# Side-chain recognition between a minibinder and a DUF4440 protein

The target is a DUF4440 domain-containing protein from *Xenorhabdus*, and the sequence used may represent one domain of it. Its binding site is a surface of β-strands and adjoining loops, where hydrophobic side chains lie among polar and charged ones.

Target sequence: MRKEKELIACQSVIEIHQWIENVFTNKQEKNSDSLHKLLNSFTPDFTMITLAGQHVLLNQVKEMFVNSIGSRPNLKIEVDNCTVIAFSAEYVAVRYREKQTKDGNTNYRWSLAIISFDNSHPQWRYLHETMISE

The binder is a 69-residue miniprotein that lays two helices across this surface.

Starting sequence: SSLAQIEAALRRYLALIRRSIRRIERSGSDSGAAREELRILRRSAYALERYLARVVAAGRRERRRRRSQ

Structure prediction before any mutation:
Amino acid sequence: MRKEKELIACQSVIEIHQWIENVFTNKQEKNSDSLHKLLNSFTPDFTMITLAGQHVLLNQVKEMFVNSIGSRPNLKIEVDNCTVIAFSAEYVAVRYREKQTKDGNTNYRWSLAIISFDNSHPQWRYLHETMISE
Amino acid sequence: SSLAQIEAALRRYLALIRRSIRRIERSGSDSGAAREELRILRRSAYALERYLARVVAAGRRERRRRRSQ
């Protein structure tokens, strides 16, 4: 139960970032499926703190994904070091590293994701992106 | 409870942000890049502190309801 949810949470980190890459790179035939899956991966009360430190709500995040179709055709996203830092019956909190490469430039961020489960389907409740070197 | 464990995760993450802030402050760097990074980290910490306060308040309300019942 715990071990299964931890694996699903870290798999969800991988899946969501693959779907984000598909949307931003204009893989249109696959992007409609990826966008649909991405938009259905969040709880209604999802909140996010962006890399710039701004607090945004689900509707703003969904609009950003829709408006970003094909906007970064050379984007590459890799995630690693997914580590469970808290666990409960309802939530798994994970910390992970994200590497983005575009036009030869690379940047890194670390994120906290708090993920809930609806019938074993991961539903993201909270995301906090930051530039932490550790 | 799940709220208590989420509170713990938020506090742990806030500590990581604060550690990064302290590292930059101790470095003494005056560059524009360092100043911008510090502003962003402080804003991020502030937003997390506000969210954490909401989670803590929700947990206190839940415990009070259970004791009244």

All structures and outcomes here are computed rather than measured, with each mutation's effect inferred from the predicted interface. Mutations are made on the best design so far, and residues belong to the binder unless marked as the target's.

## Glutamate in place of Gln5, glutamine in place of Tyr13

Together, these first-helix mutations are predicted to be severely damaging. Originally, Gln5 rests against target Ser88, while Tyr13 covers target Ser111, Leu112, His128 and Thr130 and hydrogen-bonds to the strand backbone. The mutant cannot be placed reliably, and the added charge and lost ring cannot be judged separately.

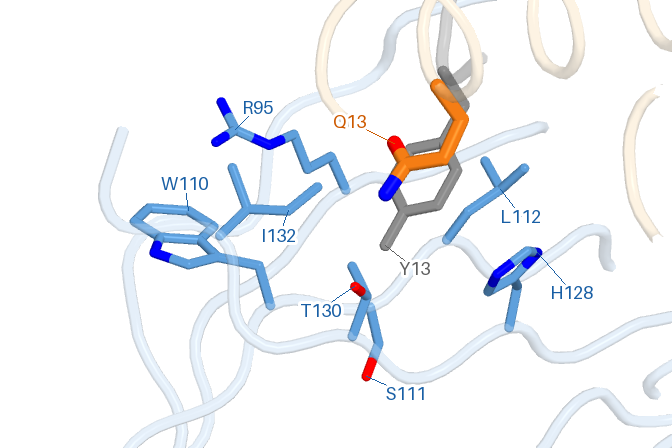
Glutamine (orange) in place of Tyr13 (gray), overlaid on the earlier pose, with target residues including Leu112 and His128 in blue. Dashes in these pictures mark polar contacts in a single prediction; the text goes by what most predictions agree on, which may be fewer bonds.

## Isoleucine in place of Arg12

Isoleucine here makes a better predicted binder and is carried forward. Arg12 hydrogen-bonds to the backbone of target Ile85, whereas Ile12 packs against that residue. A branched hydrocarbon probably suits this nonpolar neighbour better than a flexible, charged chain.

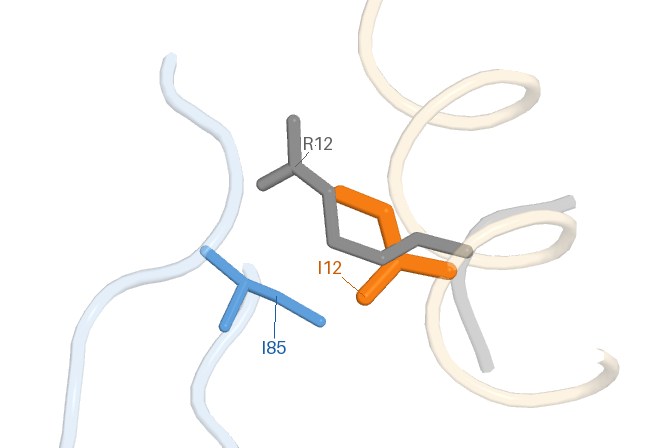
Isoleucine in place of Arg12, with target Ile85.

## Alanine in place of Gln5

Alanine is predicted to be highly advantageous and is kept. Gln5 lies against target Phe87 and Ser88; Ala5 only grazes target Ser88 and Tyr91. Elsewhere, Ser2, Tyr13 and Ser44 gain contacts, suggesting that a smaller side chain lets the helices settle more favorably.

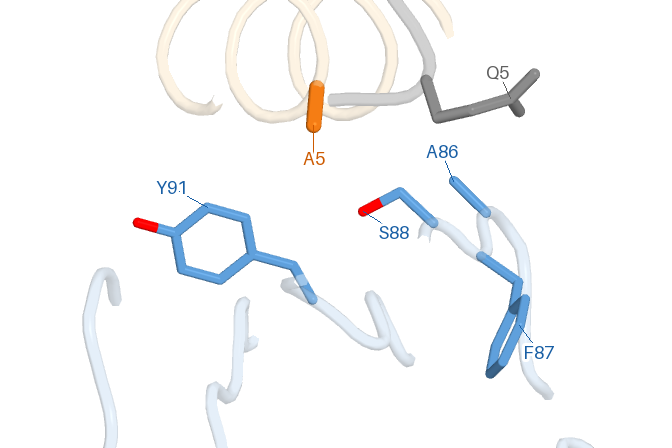
Alanine in place of Gln5, with target Phe87, Ser88 and Tyr91.

## Arginines in place of Ser1 and Ser2

Two N-terminal arginines give a poorer predicted binder and are dropped. Arg2 trades a backbone hydrogen bond to target Glu90 for a salt bridge, while Arg1 finds no lasting partner. Ser44 and Tyr51 lose contacts on the second helix, which may outweigh the new charge pair.

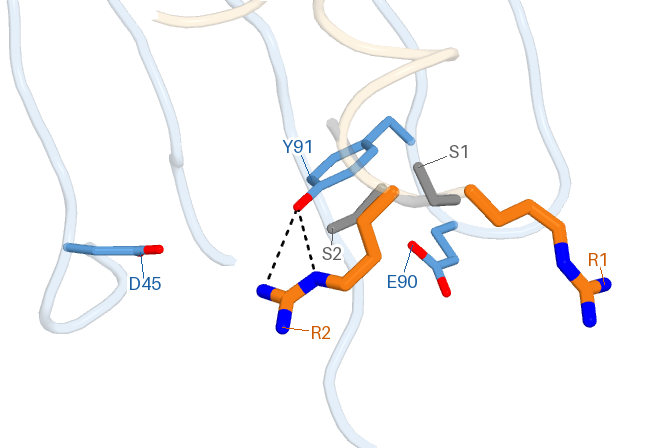
Arginines in place of Ser1 and Ser2, with target Glu90 and Tyr91.

## Histidine in place of Tyr13

This mutation is predicted to be advantageous, giving the best design so far. Tyrosine packs broadly on the strands and hydrogen-bonds to target Thr130 and the Trp110 backbone. Histidine hydrogen-bonds to target Arg95 instead, resting against Leu112, His128 and Thr130. Its compact, polar ring may better match this partly polar patch.

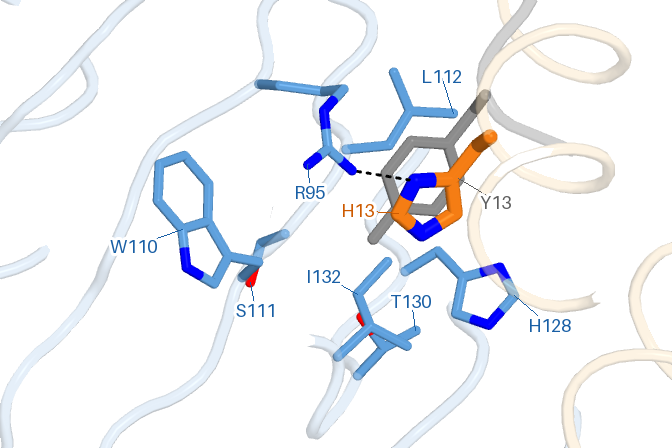
Histidine in place of Tyr13, with target Arg95, Leu112, His128 and Thr130.

## Arginine in place of Ser2

Alone, Arg2 is predicted to be tolerated, without gain, so serine stays. Serine's hydrogen bond to target Glu90 and packing against Glu90 and Tyr91 give way to glancing contacts. These loop interactions appear dispensable, though Ala9 may compensate by meeting target Leu112.

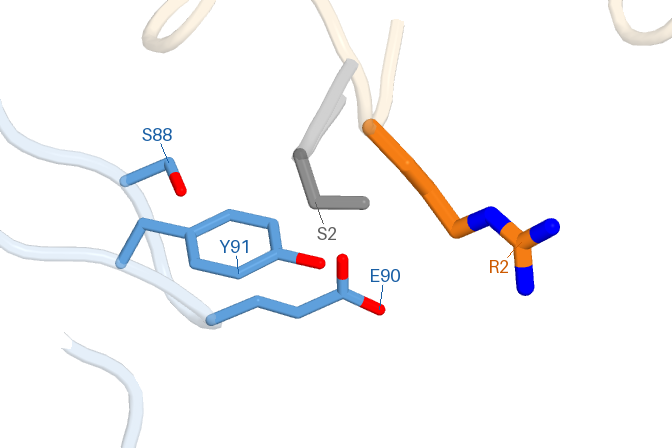
Arginine in place of Ser2, with target Ser88, Glu90 and Tyr91.

## Lysine in place of Leu48

With lysine in this second-helix position, the design is a far poorer predicted binder and is set aside. Leu48 sits against target His128, and the mutant has no dependable binding orientation. A likely cause is the cost of removing water from a charge where leucine supplies nonpolar packing.

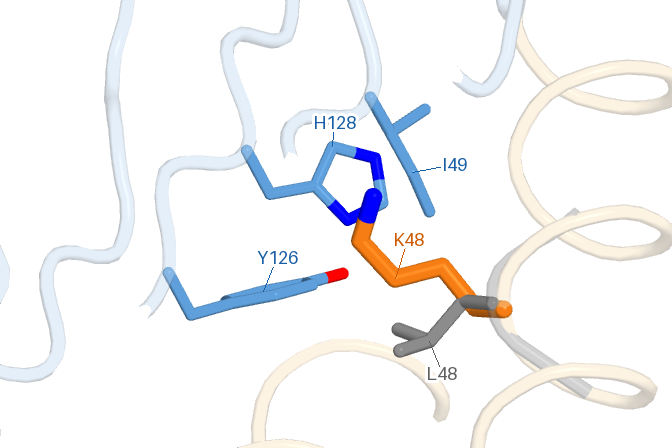
Lysine in place of Leu48, overlaid on the earlier pose, with target Ile49, Tyr126 and His128.

## Asparagine in place of Arg43

Asparagine is predicted to be damaging, so arginine remains. Arg43 reaches from the second helix to target Gly53, whereas Asn43 only brushes target Ala52 and Gly53. Glycine offers no side chain to meet, so covering it may take a long partner.

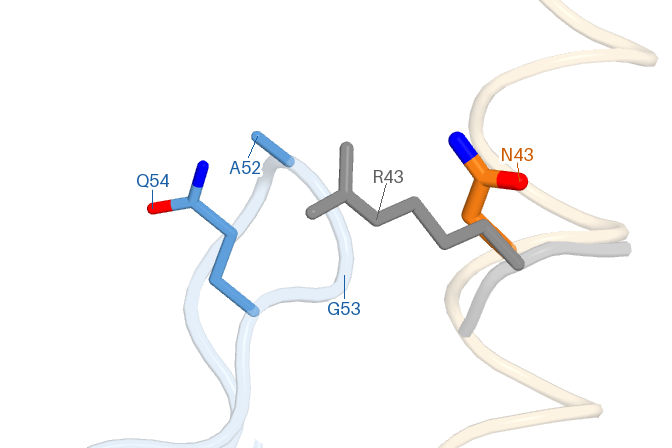
Asparagine in place of Arg43, with target Ala52 and Gly53.

## Leucine in place of Ile6

The leucine design is a poorer predicted binder and is not kept. Ile6 bridges target Tyr91 and Ile114, but Leu6 retains only Ile114. Since the two side chains are isomers, the position of the branch probably decides the fit.

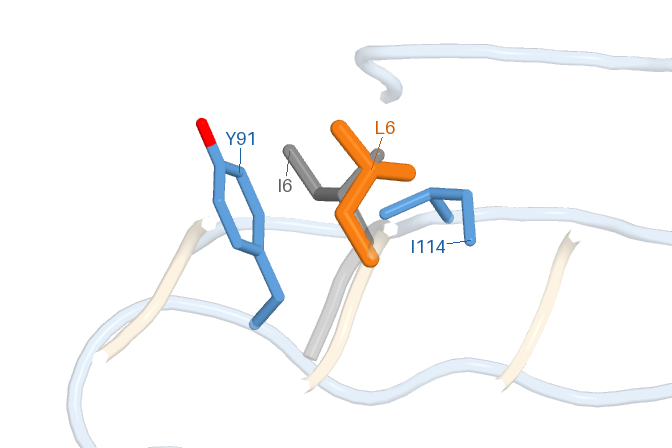
Leucine in place of Ile6, with target Tyr91 and Ile114.

## Glutamine in place of His13, asparagine in place of Arg54

This pair is predicted to be tolerated, but brings no advantage and is not adopted. Gln13 preserves the hydrogen bond to target Arg95 and contact with Leu112, giving up packing against target His128 and Thr130. Asn54 loses arginine's faint contact with target His55. A ring at position 13 thus seems unnecessary in this setting, perhaps because an amide can make the same hydrogen bond.

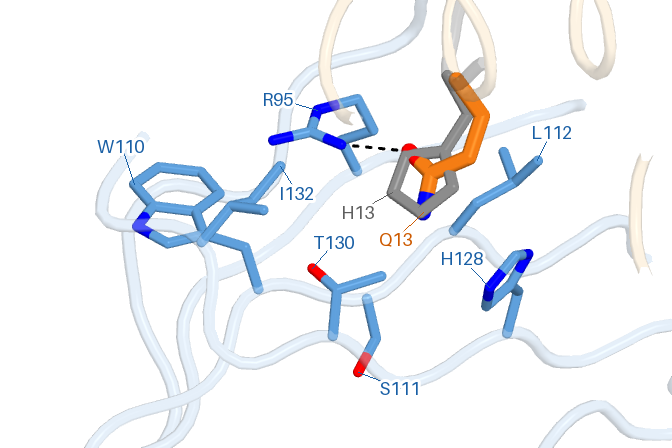
Glutamine in place of His13, with target Arg95, Leu112 and His128.

## Methionine in place of Leu16, glycine in place of Ser20

Predicted binding is essentially unchanged by these first-helix mutations, and neither is retained. Leu16 contacts target Arg95, whereas Met16 lies against target Trp110 and Thr130. Gly20 gives up serine's contact with target Ile132, and His13 gains a hydrogen bond to target Thr130. Gains and losses may cancel.

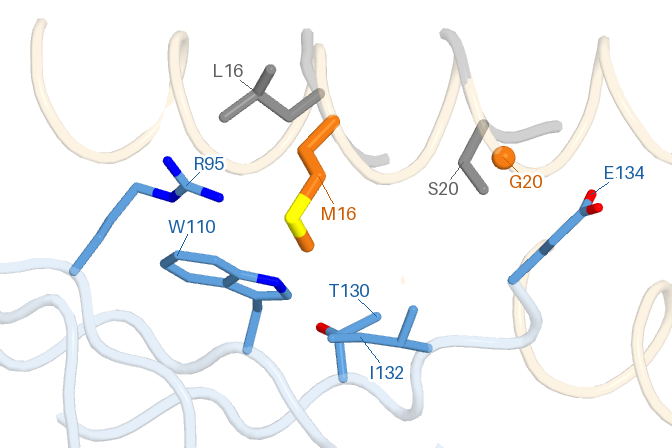
Methionine and glycine in place of Leu16 and Ser20, with target Arg95, Trp110 and Ile132.

## Glutamate in place of Ala5

Glutamate is predicted to be very damaging, and alanine stays. Ala5 skims target Ala86, Phe87 and Ser88; Glu5 presses on Ser88, while binder Ser20 loses target Ile132. Despite new second-helix contacts, bulk and negative charge seem unwelcome here, which may also explain the earlier design pairing Glu5 with Gln13.

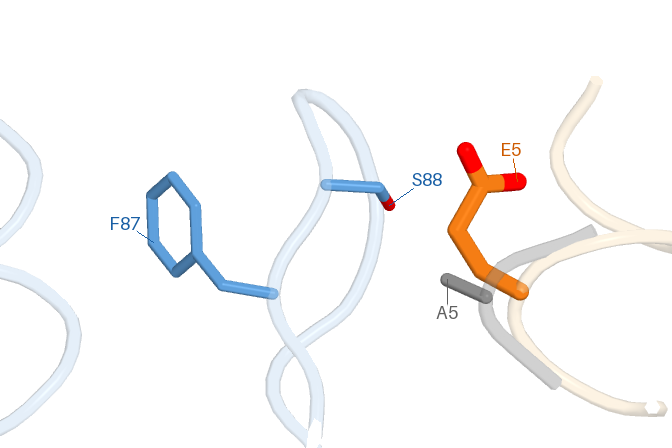
Glutamate in place of Ala5, with target Phe87 and Ser88.

## Valine in place of Leu10, arginine in place of Leu16

The combination is a better predicted binder, and both mutations are carried forward. Leu10 packs against target Tyr126; the shorter Val10 merely grazes target Leu112, and binder Leu48 now meets that tyrosine. Arg16 keeps leucine's contact with target Arg95 and reaches target Glu134, whose negative charge may ease the repulsion between arginines. His13 also gains a hydrogen bond to target Thr130. Neither mutation can be credited alone.

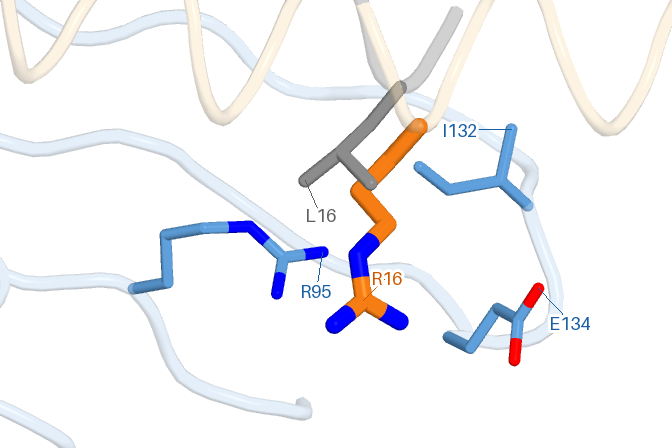
Arginine in place of Leu16, with target Arg95, Ile132 and Glu134.

## Histidine in place of Ile17

Histidine makes a much poorer predicted binder and is discarded. Both side chains rest on target Thr130, and histidine adds a hydrogen bond to it. However, His13 loses its own bond to that threonine, and Arg19 loses its salt bridge with target Glu134. The new polar group may compete with an established partner.

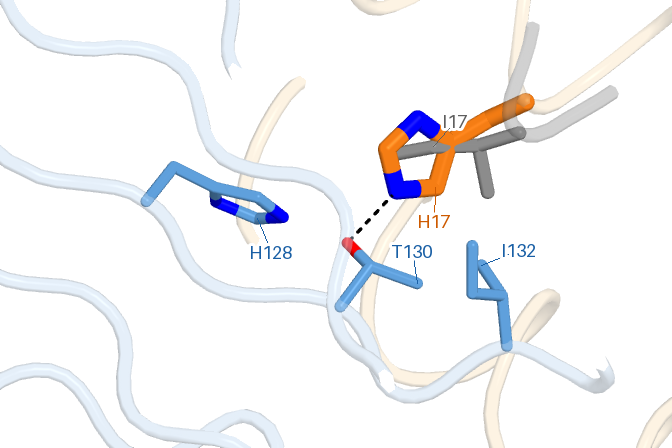
Histidine in place of Ile17, with target His128, Thr130 and Ile132.

## Histidine in place of Arg54

This second-helix mutation is predicted to be strongly damaging, so Arg54 stays. A marginal contact with target His55 disappears, along with distant polar interactions of Ser2, Arg19 and Ser44. The tolerated design containing Asn54 also lacks that marginal contact, so local contacts do not explain the result.

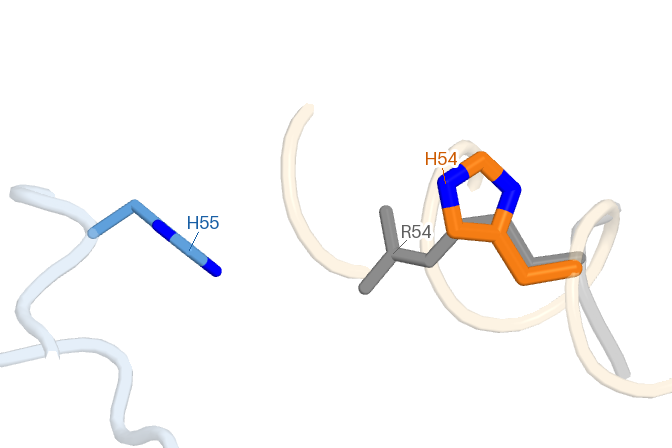
Histidine in place of Arg54, with target His55.

## Glutamine in place of Leu41, glutamate in place of Leu48

A far poorer predicted binder results, and both leucines are retained. Leu41 lightly touches target Thr130, Met131 and Ile132, while Leu48 nestles against target Tyr126 and His128. No reliable complex emerges for the mutant. The lysine design points toward charge at position 48 as a cause, although Gln41 may contribute.

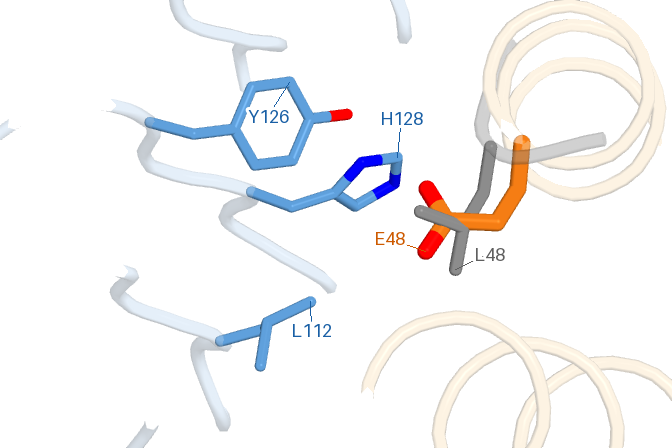
Glutamate in place of Leu48, overlaid on the earlier pose, with target Tyr126 and His128.

## Phenylalanine in place of Leu48

Phenylalanine is predicted to be severely damaging and is rejected. Leucine's fit against target Tyr126 and His128 gives way to an uncertain placement of the whole binder. Hydrophobicity alone appears insufficient, and the rigid ring is probably too large or differently shaped.

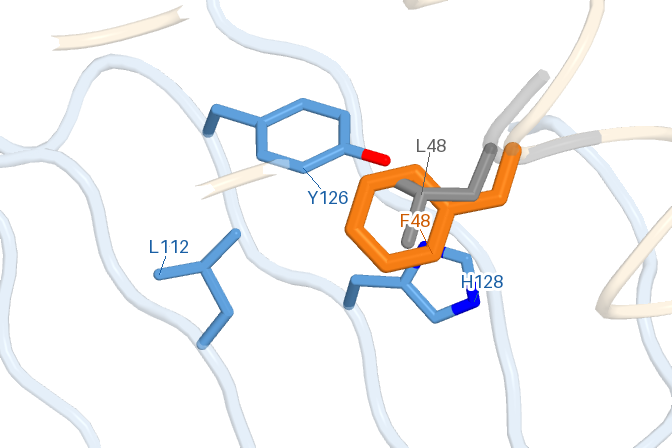
Phenylalanine in place of Leu48, with target Leu112, Tyr126 and His128.

## Leucine in place of Val10, methionine in place of Ala47

These mutations yield a much poorer predicted binder, and neither is kept. Met47 retains alanine's contact with target Ile49 and adds target His55. Leu10 regains target Tyr126, but Leu48 loses it, and Ser44 loses a backbone hydrogen bond to target His128. Extra bulk at either position may displace the second helix.

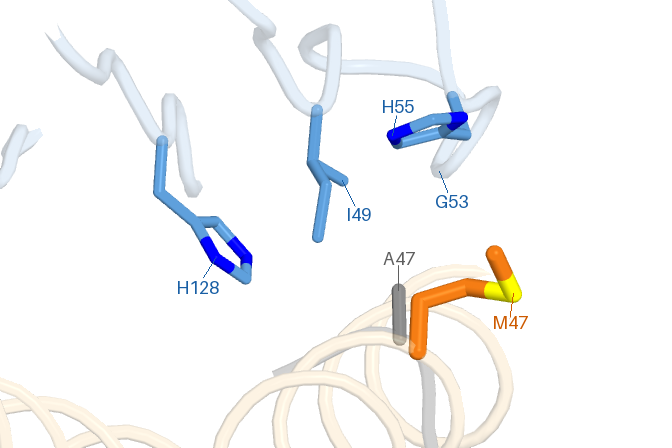
Methionine in place of Ala47, with target Ile49 and His55.

## What the target asks of a binder

The best design overall carries alanine in place of Gln5, valine in place of Leu10, isoleucine in place of Arg12, histidine in place of Tyr13 and arginine in place of Leu16. It is a far better predicted binder than the starting design, with a confidently modelled interface.

Final sequence: SSLAAIEAAVRIHLARIRRSIRRIERSGSDSGAAREELRILRRSAYALERYLARVVAAGRRERRRRRSQ

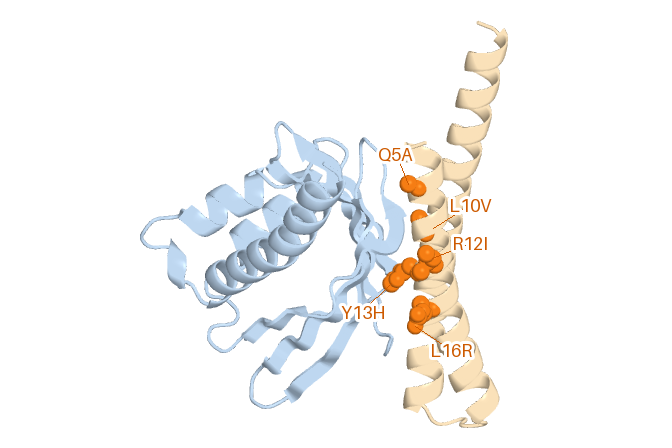
The final complex, with the target pale blue, the binder pale orange and the mutated side chains as orange spheres.

On the first helix, the predictions favor a small residue at position 5, isoleucine at 6 against target Tyr91 and Ile114, and nonpolar branches at 12 and 17 against target Ile85 and Thr130. Position 13 suits a compact hydrogen-bonding partner for target Arg95. Val10 and Arg16 are favored as a pair. Arg19 and Arg23, never varied, form modelled salt bridges with target Glu134.

On the second helix, the predictions favor leucine at 48 against target Tyr126 and His128, arginine's reach at 43 and, less certainly, a small residue at 47. They disfavor glutamate at 5, histidine at 17 or 54, paired N-terminal arginines, and charge or an aromatic ring at 48. An added contact appears to be worth little when it displaces interactions already in place.